Mutating a nanobody against a post-transcriptional regulator

The target is a post-transcriptional regulator from the Terrabacteria group: MDFEFSSKEELYQRVKPALRAKAMELKRLGYSHIKENDVWNYLIETKWCKAHDLMLSDIVNDILRANNEKIDMYLKEKLNGDRTQYFDKNLEIL

The starting nanobody, numbered sequentially rather than by an antibody scheme, is: QVQLVESGGGLVQVGGSLRLSCVVSGSIPGIPSMGWYRQAPGKRREMVADIFLSAIRFYAGSVKGRFTISRDNAKKTSYLQMNNVKPEDTGVYYCRLDSYGSYWGQGTQVTVSS

Structure prediction before any mutation:
Amino acid sequence: MDFEFSSKEELYQRVKPALRAKAMELKRLGYSHIKENDVWNYLIETKWCKAHDLMLSDIVNDILRANNEKIDMYLKEKLNGDRTQYFDKNLEIL
Amino acid sequence: QVQLVESGGGLVQVGGSLRLSCVVSGSIPGIPSMGWYRQAPGKRREMVADIFLSAIRFYAGSVKGRFTISRDNAKKTSYLQMNNVKPEDTGVYYCRLDSYGSYWGQGTQVTVSS
């Protein structure tokens, strides 16, 4: 089923429970410095920009199954260079 | 260094079709989002359509079922297919992309006539 959303914020709200669950997992496992935004931006930059077909279920699954150590490495690499901020305003509102 | 060039605008009869194109030139890391906005005289610029992450599409309610956004990542081009156009679709259509920052084109005029 193709979902049509009114905005990227509406999409984010739909997947936010998955992002929150992932952030709670990260915090429990000692990655408390990794925030929901960081998971979102990591997946955009490393996976989703390269994907040909994405469904809402793919996005949710990718969030929940993202490799914690790879996210941590991504953030460390970004701290050595300019931080890329895709849609930060929308994510920061939430 | 990054430039967005719209094309395909012009005059179209009510009920007709028109295809807008936006080509991105310059070096840019990635383009998570490409979209189209429009502005009629005396009105605010409004989102018409946006394509996020290759395939996730957003449409204004007024154009759903009539307009289709697509992109060709190899050509760094987005397309807006406008079908069954109405007088209220008249305006300047702007291409936008989101990457590291937001970028806008100069706009292309679409005029729907009876």

All structures and outcomes here are computed, not measured, and real binding may differ.

1. The first candidate combines S54R and A55S in the nanobody's CDR2 loop. S54 only grazes target W48, C49, A51 and H52, and A55 brushes target H52 and L54. Predicted binding is much stronger, and this becomes the parent sequence. R54 hydrogen-bonds to the backbone of target C49 and K50 and lies against K50 and H52, while S55 makes no lasting contact. The reach of arginine is a plausible cause, though the two mutations are not tested separately.

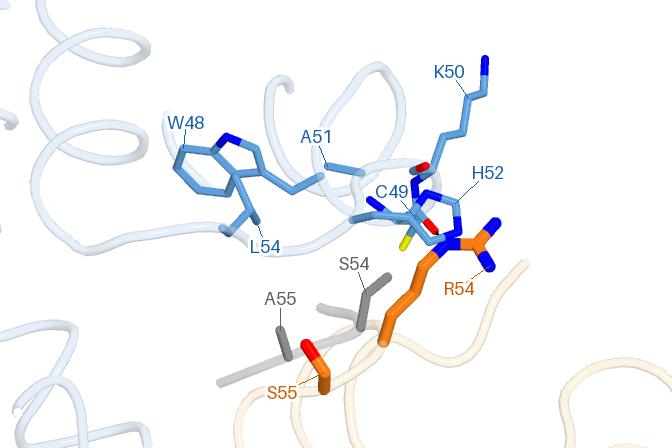
S54R and A55S near target W48, C49, K50, A51, H52 and L54, with old side chains gray, new ones orange and target residues blue. In every panel, a dashed line is a polar contact in that particular model; only those that persist from model to model count as bonds in the text.

2. F58M replaces a CDR2 ring that rests on target F5, S6, S7, K8 and L11. The modelled interaction gets weaker, so F58 stays. Methionine still meets F5, S7 and K8 but loses S6 and L11. A slim, flexible chain probably covers this patch less well than a broad, flat ring.

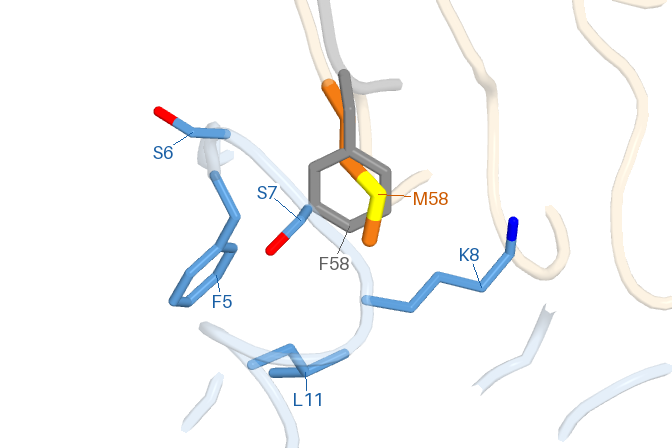
F58M beside target F5, S6, S7, K8 and L11.

3. Next come I28V in CDR1 and D98E in CDR3. I28 has no persistent contact with the target, whereas D98 forms a salt bridge with target K8. The pair is disfavored by the calculation and is dropped. V28 likewise stays clear of the target and E98 keeps the salt bridge, so the contacts do not explain the loss.

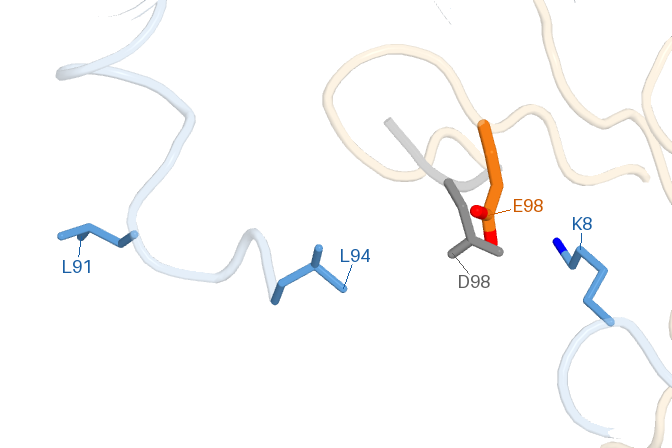
D98E with target K8, L91 and L94.

4. This candidate pairs P32E in CDR1 with Y59Q in CDR2. P32 sits against target I44, and Y59 lightly touches target S6. The candidate is predicted to bind far more weakly and is discarded. It has no reliable modelled position on the target, so its contacts cannot be read. Replacing a rigid, nonpolar proline with a charge beside isoleucine could be costly, but Y59Q may also contribute.

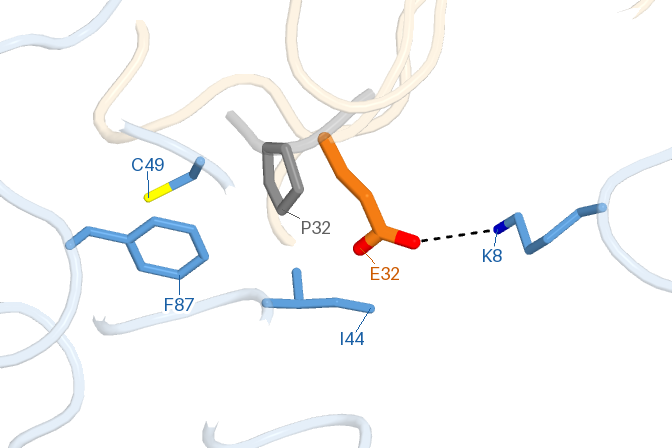
P32E among target K8, I44, C49 and F87.

5. G30I adds a side chain in CDR1, where glycine makes no consistent contact with the target. The mutation is predicted to strengthen binding and joins the parent sequence. I30 leans on E45 in a target helix, although binder R54 loses its hydrogen bond to the target C49 backbone. Glutamate has a nonpolar stem beneath its charged tip, and covering that stem may account for the gain.

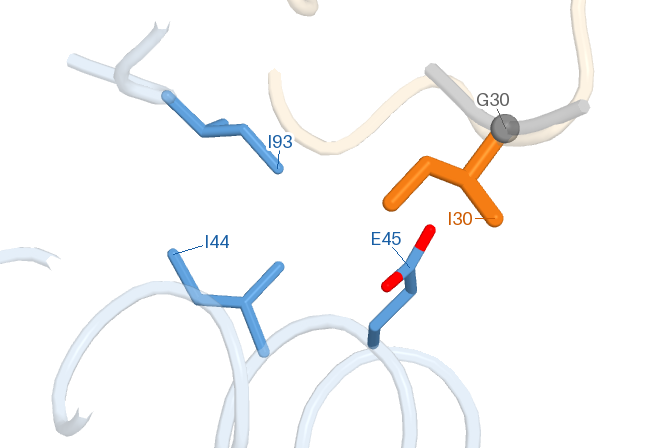
G30I near target I44, E45 and I93.

6. F58Y and Y100N are made together. F58 covers target F5 through K8 and L11, while Y100, in CDR3, hydrogen-bonds to target E45 and K78. Predicted binding is much weaker, and neither mutation is kept. The nanobody shifts on the target, and Y58 loses L11. N100 gives up the tyrosine's partners, instead touching target T84 and hydrogen-bonding to the Q85 backbone. Asparagine may be too short to reach the old partners, but either mutation could drive the decline.

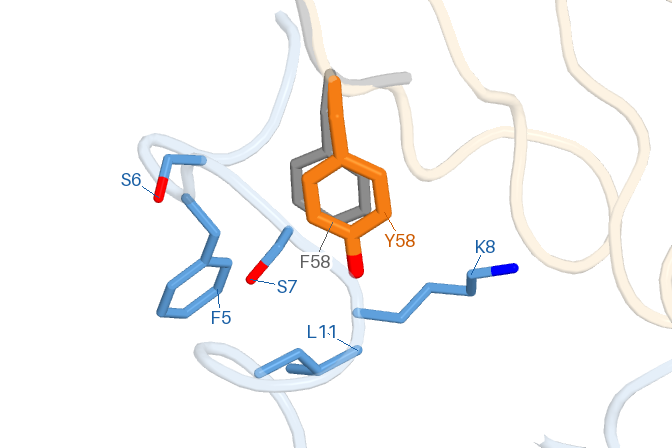
F58Y with target F5, S6, S7, K8 and L11.

7. D98E is now made alone, lengthening an aspartate that both lies against target K8 and pairs with its charge. The candidate is predicted to bind more weakly, and D98 remains. E98 preserves the salt bridge but not the close packing. The extra methylene presumably fits less snugly, so matching the charge is not enough. This mutation could also explain the loss in candidate 3.

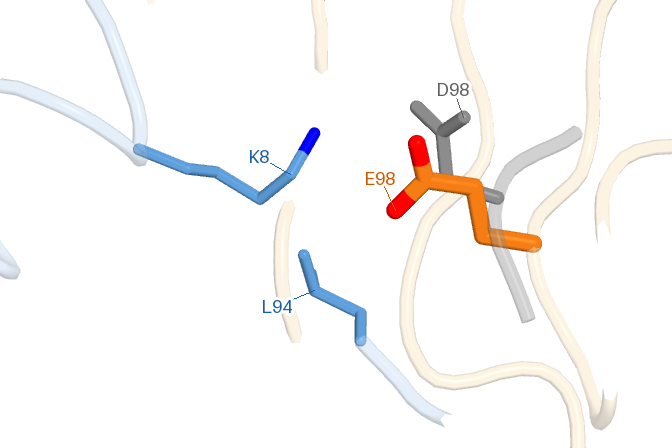
D98E beside target K8 and L94.

8. I30L moves the branch point of the CDR1 side chain that rests on target E45. Predicted binding is essentially unchanged, and the parent sequence keeps I30. Leucine holds on to E45 and also touches target C49, with no evident benefit. The site seems to accept either shape of medium-sized aliphatic side chain.

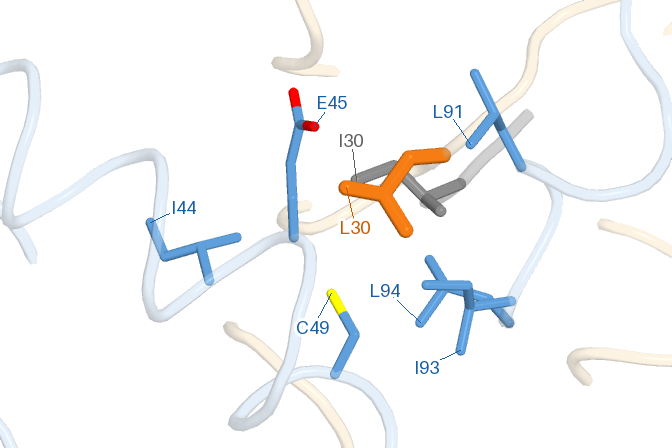
I30L among target I44, E45, C49, L91, I93 and L94.

9. Two CDR2 residues change in I56L and F58L. I56 contacts target F3, and F58 spans target F5 through K8 and L11. The calculation disfavors the combination, which is set aside. L56 retains F3, but L58 loses S6 and L11, just as methionine did, and binder L53 comes away from target I44. The repeated pattern points toward the missing ring, without excluding an effect of I56L.

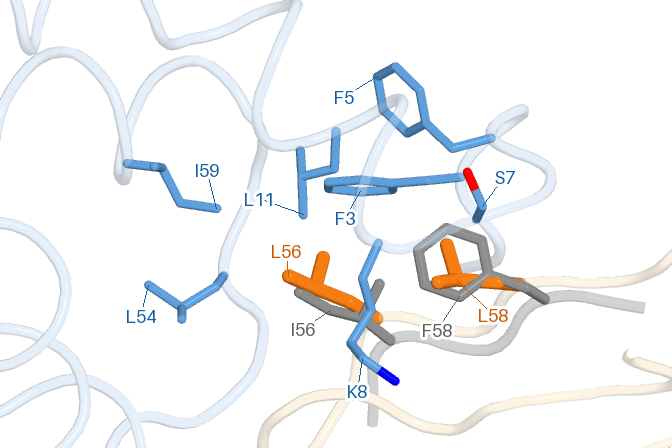
F58L and I56L with target F3, F5, S7, K8, L11, L54 and I59.

10. L53P alters a CDR2 leucine that nestles against target I44, W48 and C49. The modelled interaction gets much weaker, so leucine is retained. The nanobody settles in a different position, with P53 touching target W48 and L54 but neither I44 nor C49. Proline is shorter and constrains the backbone, which probably spoils the fit in this hydrophobic patch despite new hydrogen bonds from neighboring binder residues.

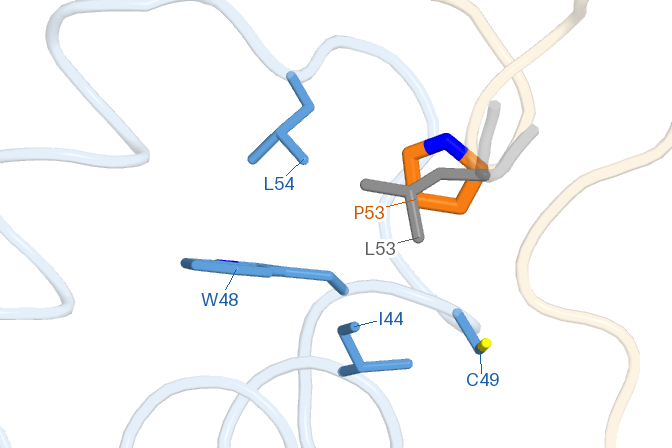
L53P near target I44, W48, C49 and L54.

11. R54Y in CDR2 is combined with S99I in CDR3. R54 lies along target C49, K50 and H52, and S99 just reaches target L94. This candidate is strongly disfavored by the calculation and goes no further. Y54 keeps the arginine's partners and adds target A51 and a hydrogen bond to the C49 backbone, while I99 finds no stable partner. However, the nanobody moves, separating its L53 from target I44 and breaking the hydrogen bond from its Y100 to target E45. Those losses may outweigh the local gains, and either mutation could be responsible.

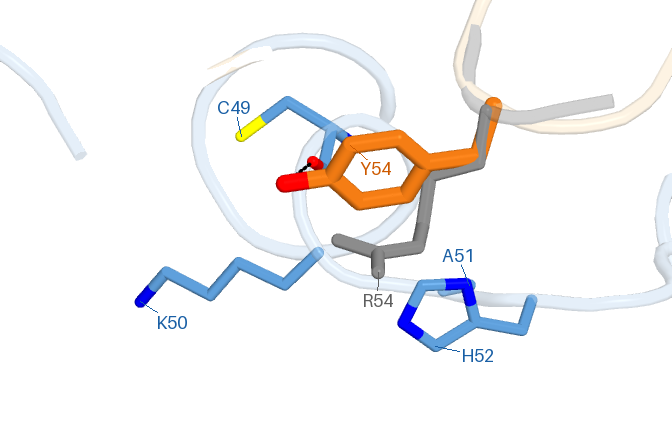
R54Y beside target C49, K50, A51 and H52.

12. F58Y alone adds a hydroxyl to the ring lying on target F5, S6, S7, K8 and L11. The mutation is predicted to weaken binding greatly, and the parent sequence is unchanged. Y58 keeps F5, S6 and S7 but loses K8 and L11. There may be no room for a polar tip, so an aromatic ring is not sufficient in itself. F58Y could therefore account for the result of candidate 6, leaving the effect of Y100N unknown.

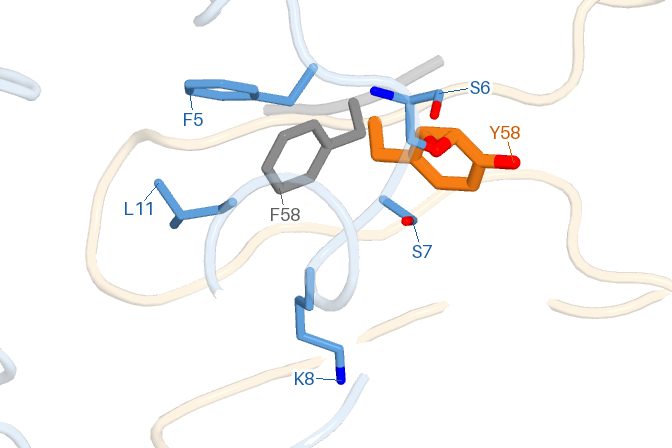
F58Y alongside target F5, S6, S7, K8 and L11.

13. I30R puts a positive charge in place of the isoleucine that touches target E45. Predicted binding is weaker, and isoleucine stays. R30 lies against target E45 and C49, as leucine did, but forms no salt bridge with the glutamate. Bringing a charged group into the interface without pairing it probably costs more than the packing returns.

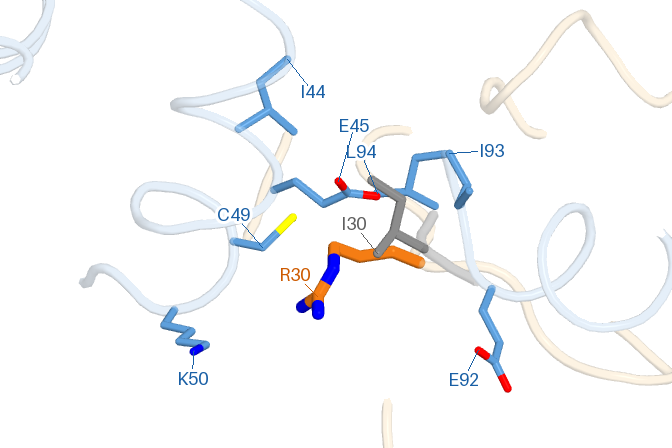
I30R among target I44, E45, C49, K50, E92, I93 and L94.

14. D50Y and Y100M change two polar contacts at once. D50, in CDR2, forms a salt bridge with target K8, and Y100 hydrogen-bonds to target E45 and K78. The modelled interaction becomes far weaker, and both mutations are rejected. The nanobody is displaced, with Y50 merely resting on K8 and M100 lying on target T84 and Y86. Tyrosine lacks the charge for the salt bridge and methionine lacks the hydroxyl for the hydrogen bonds. Both losses plausibly matter, but their shares cannot be separated.

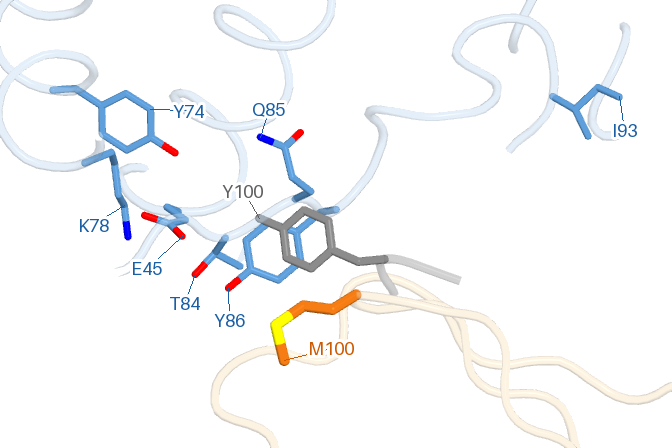
Y100M with target E45, Y74, K78, T84, Q85, Y86 and I93.

15. R54N shortens the CDR2 side chain that lies against target C49, K50 and H52. The candidate is predicted to bind more tightly and becomes the parent sequence. N54 hydrogen-bonds to the backbone of target C49 and A51. Elsewhere, binder I30, P32 and F52 gain contact with target L91, C49 and I93, respectively, while binder L53 leaves C49. A compact amide may satisfy the target backbone while letting the rest of the nanobody seat better. Tyrosine also bonded to C49, so that bond alone is unlikely to be the explanation.

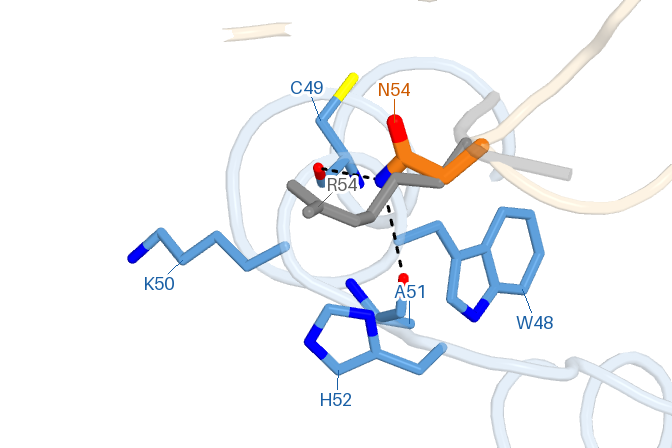
R54N near target W48, C49, K50, A51 and H52.

16. L53I substitutes an isomer for the leucine now resting on target I44, W48 and L54. Predicted binding is much weaker, and L53 is kept. I53 touches the same residues, but binder I30 loses target L91, binder P32 loses target I93, and the salt bridge from binder D50 to target K8 disappears. Branching next to the backbone may alter how the loop sits, with effects across the interface.

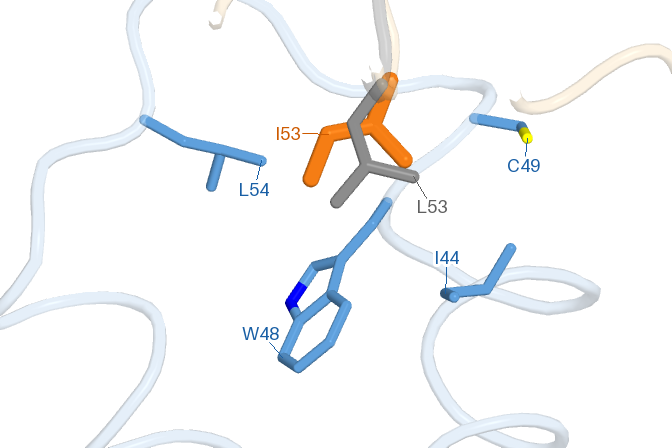
L53I beside target I44, W48, C49 and L54.

The best design is candidate 15, which carries G30I, S54N and A55S relative to the start. Its modelled interface is confident, and it is predicted to bind much more tightly than the starting nanobody.

Its sequence is: QVQLVESGGGLVQVGGSLRLSCVVSGSIPIIPSMGWYRQAPGKRREMVADIFLNSIRFYAGSVKGRFTISRDNAKKTSYLQMNNVKPEDTGVYYCRLDSYGSYWGQGTQVTVSS

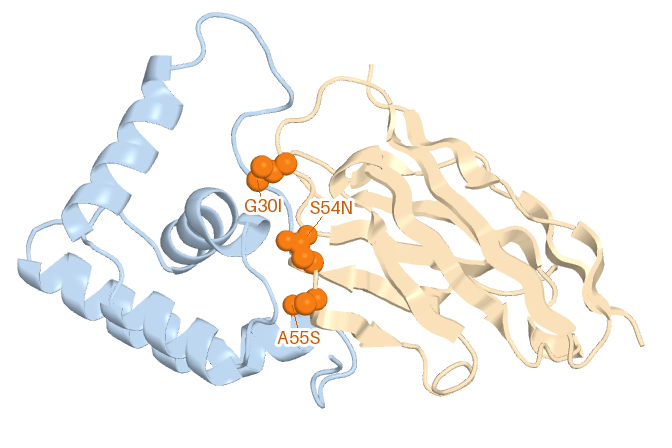
The final complex, with the target pale blue, the nanobody pale orange and the side chains that differ from the start as orange spheres.

Against this target, the predictions favor closely fitted nonpolar side chains supported by short polar ones. Binder position 58 prefers phenylalanine over target F5 through K8 and L11, and every replacement tried loses L11. Position 53 prefers leucine against target I44, W48 and L54. Position 30 benefits from isoleucine or leucine beside target E45. Binder P32 and F52 complete the nonpolar surface, although P32 is changed only in a pair and F52 is never varied.

Among the polar contacts, target K8 is held by binder S33, D50 and D98, with aspartate favored over glutamate at 98. Asparagine at binder position 54 suits the backbone of target C49 and A51, and S55 bonds to the backbone of target D53 and L54 in the final model. Binder Y100 hydrogen-bonds to target E45 and is reasonable to preserve, though the evidence for it, as for D50, comes from paired mutations.

The calculations argue against methionine or tyrosine at binder position 58, proline or isoleucine at 53, and arginine at 30. Even conservative substitutions can weaken predicted binding here, and they are best judged by their effect on the whole interface.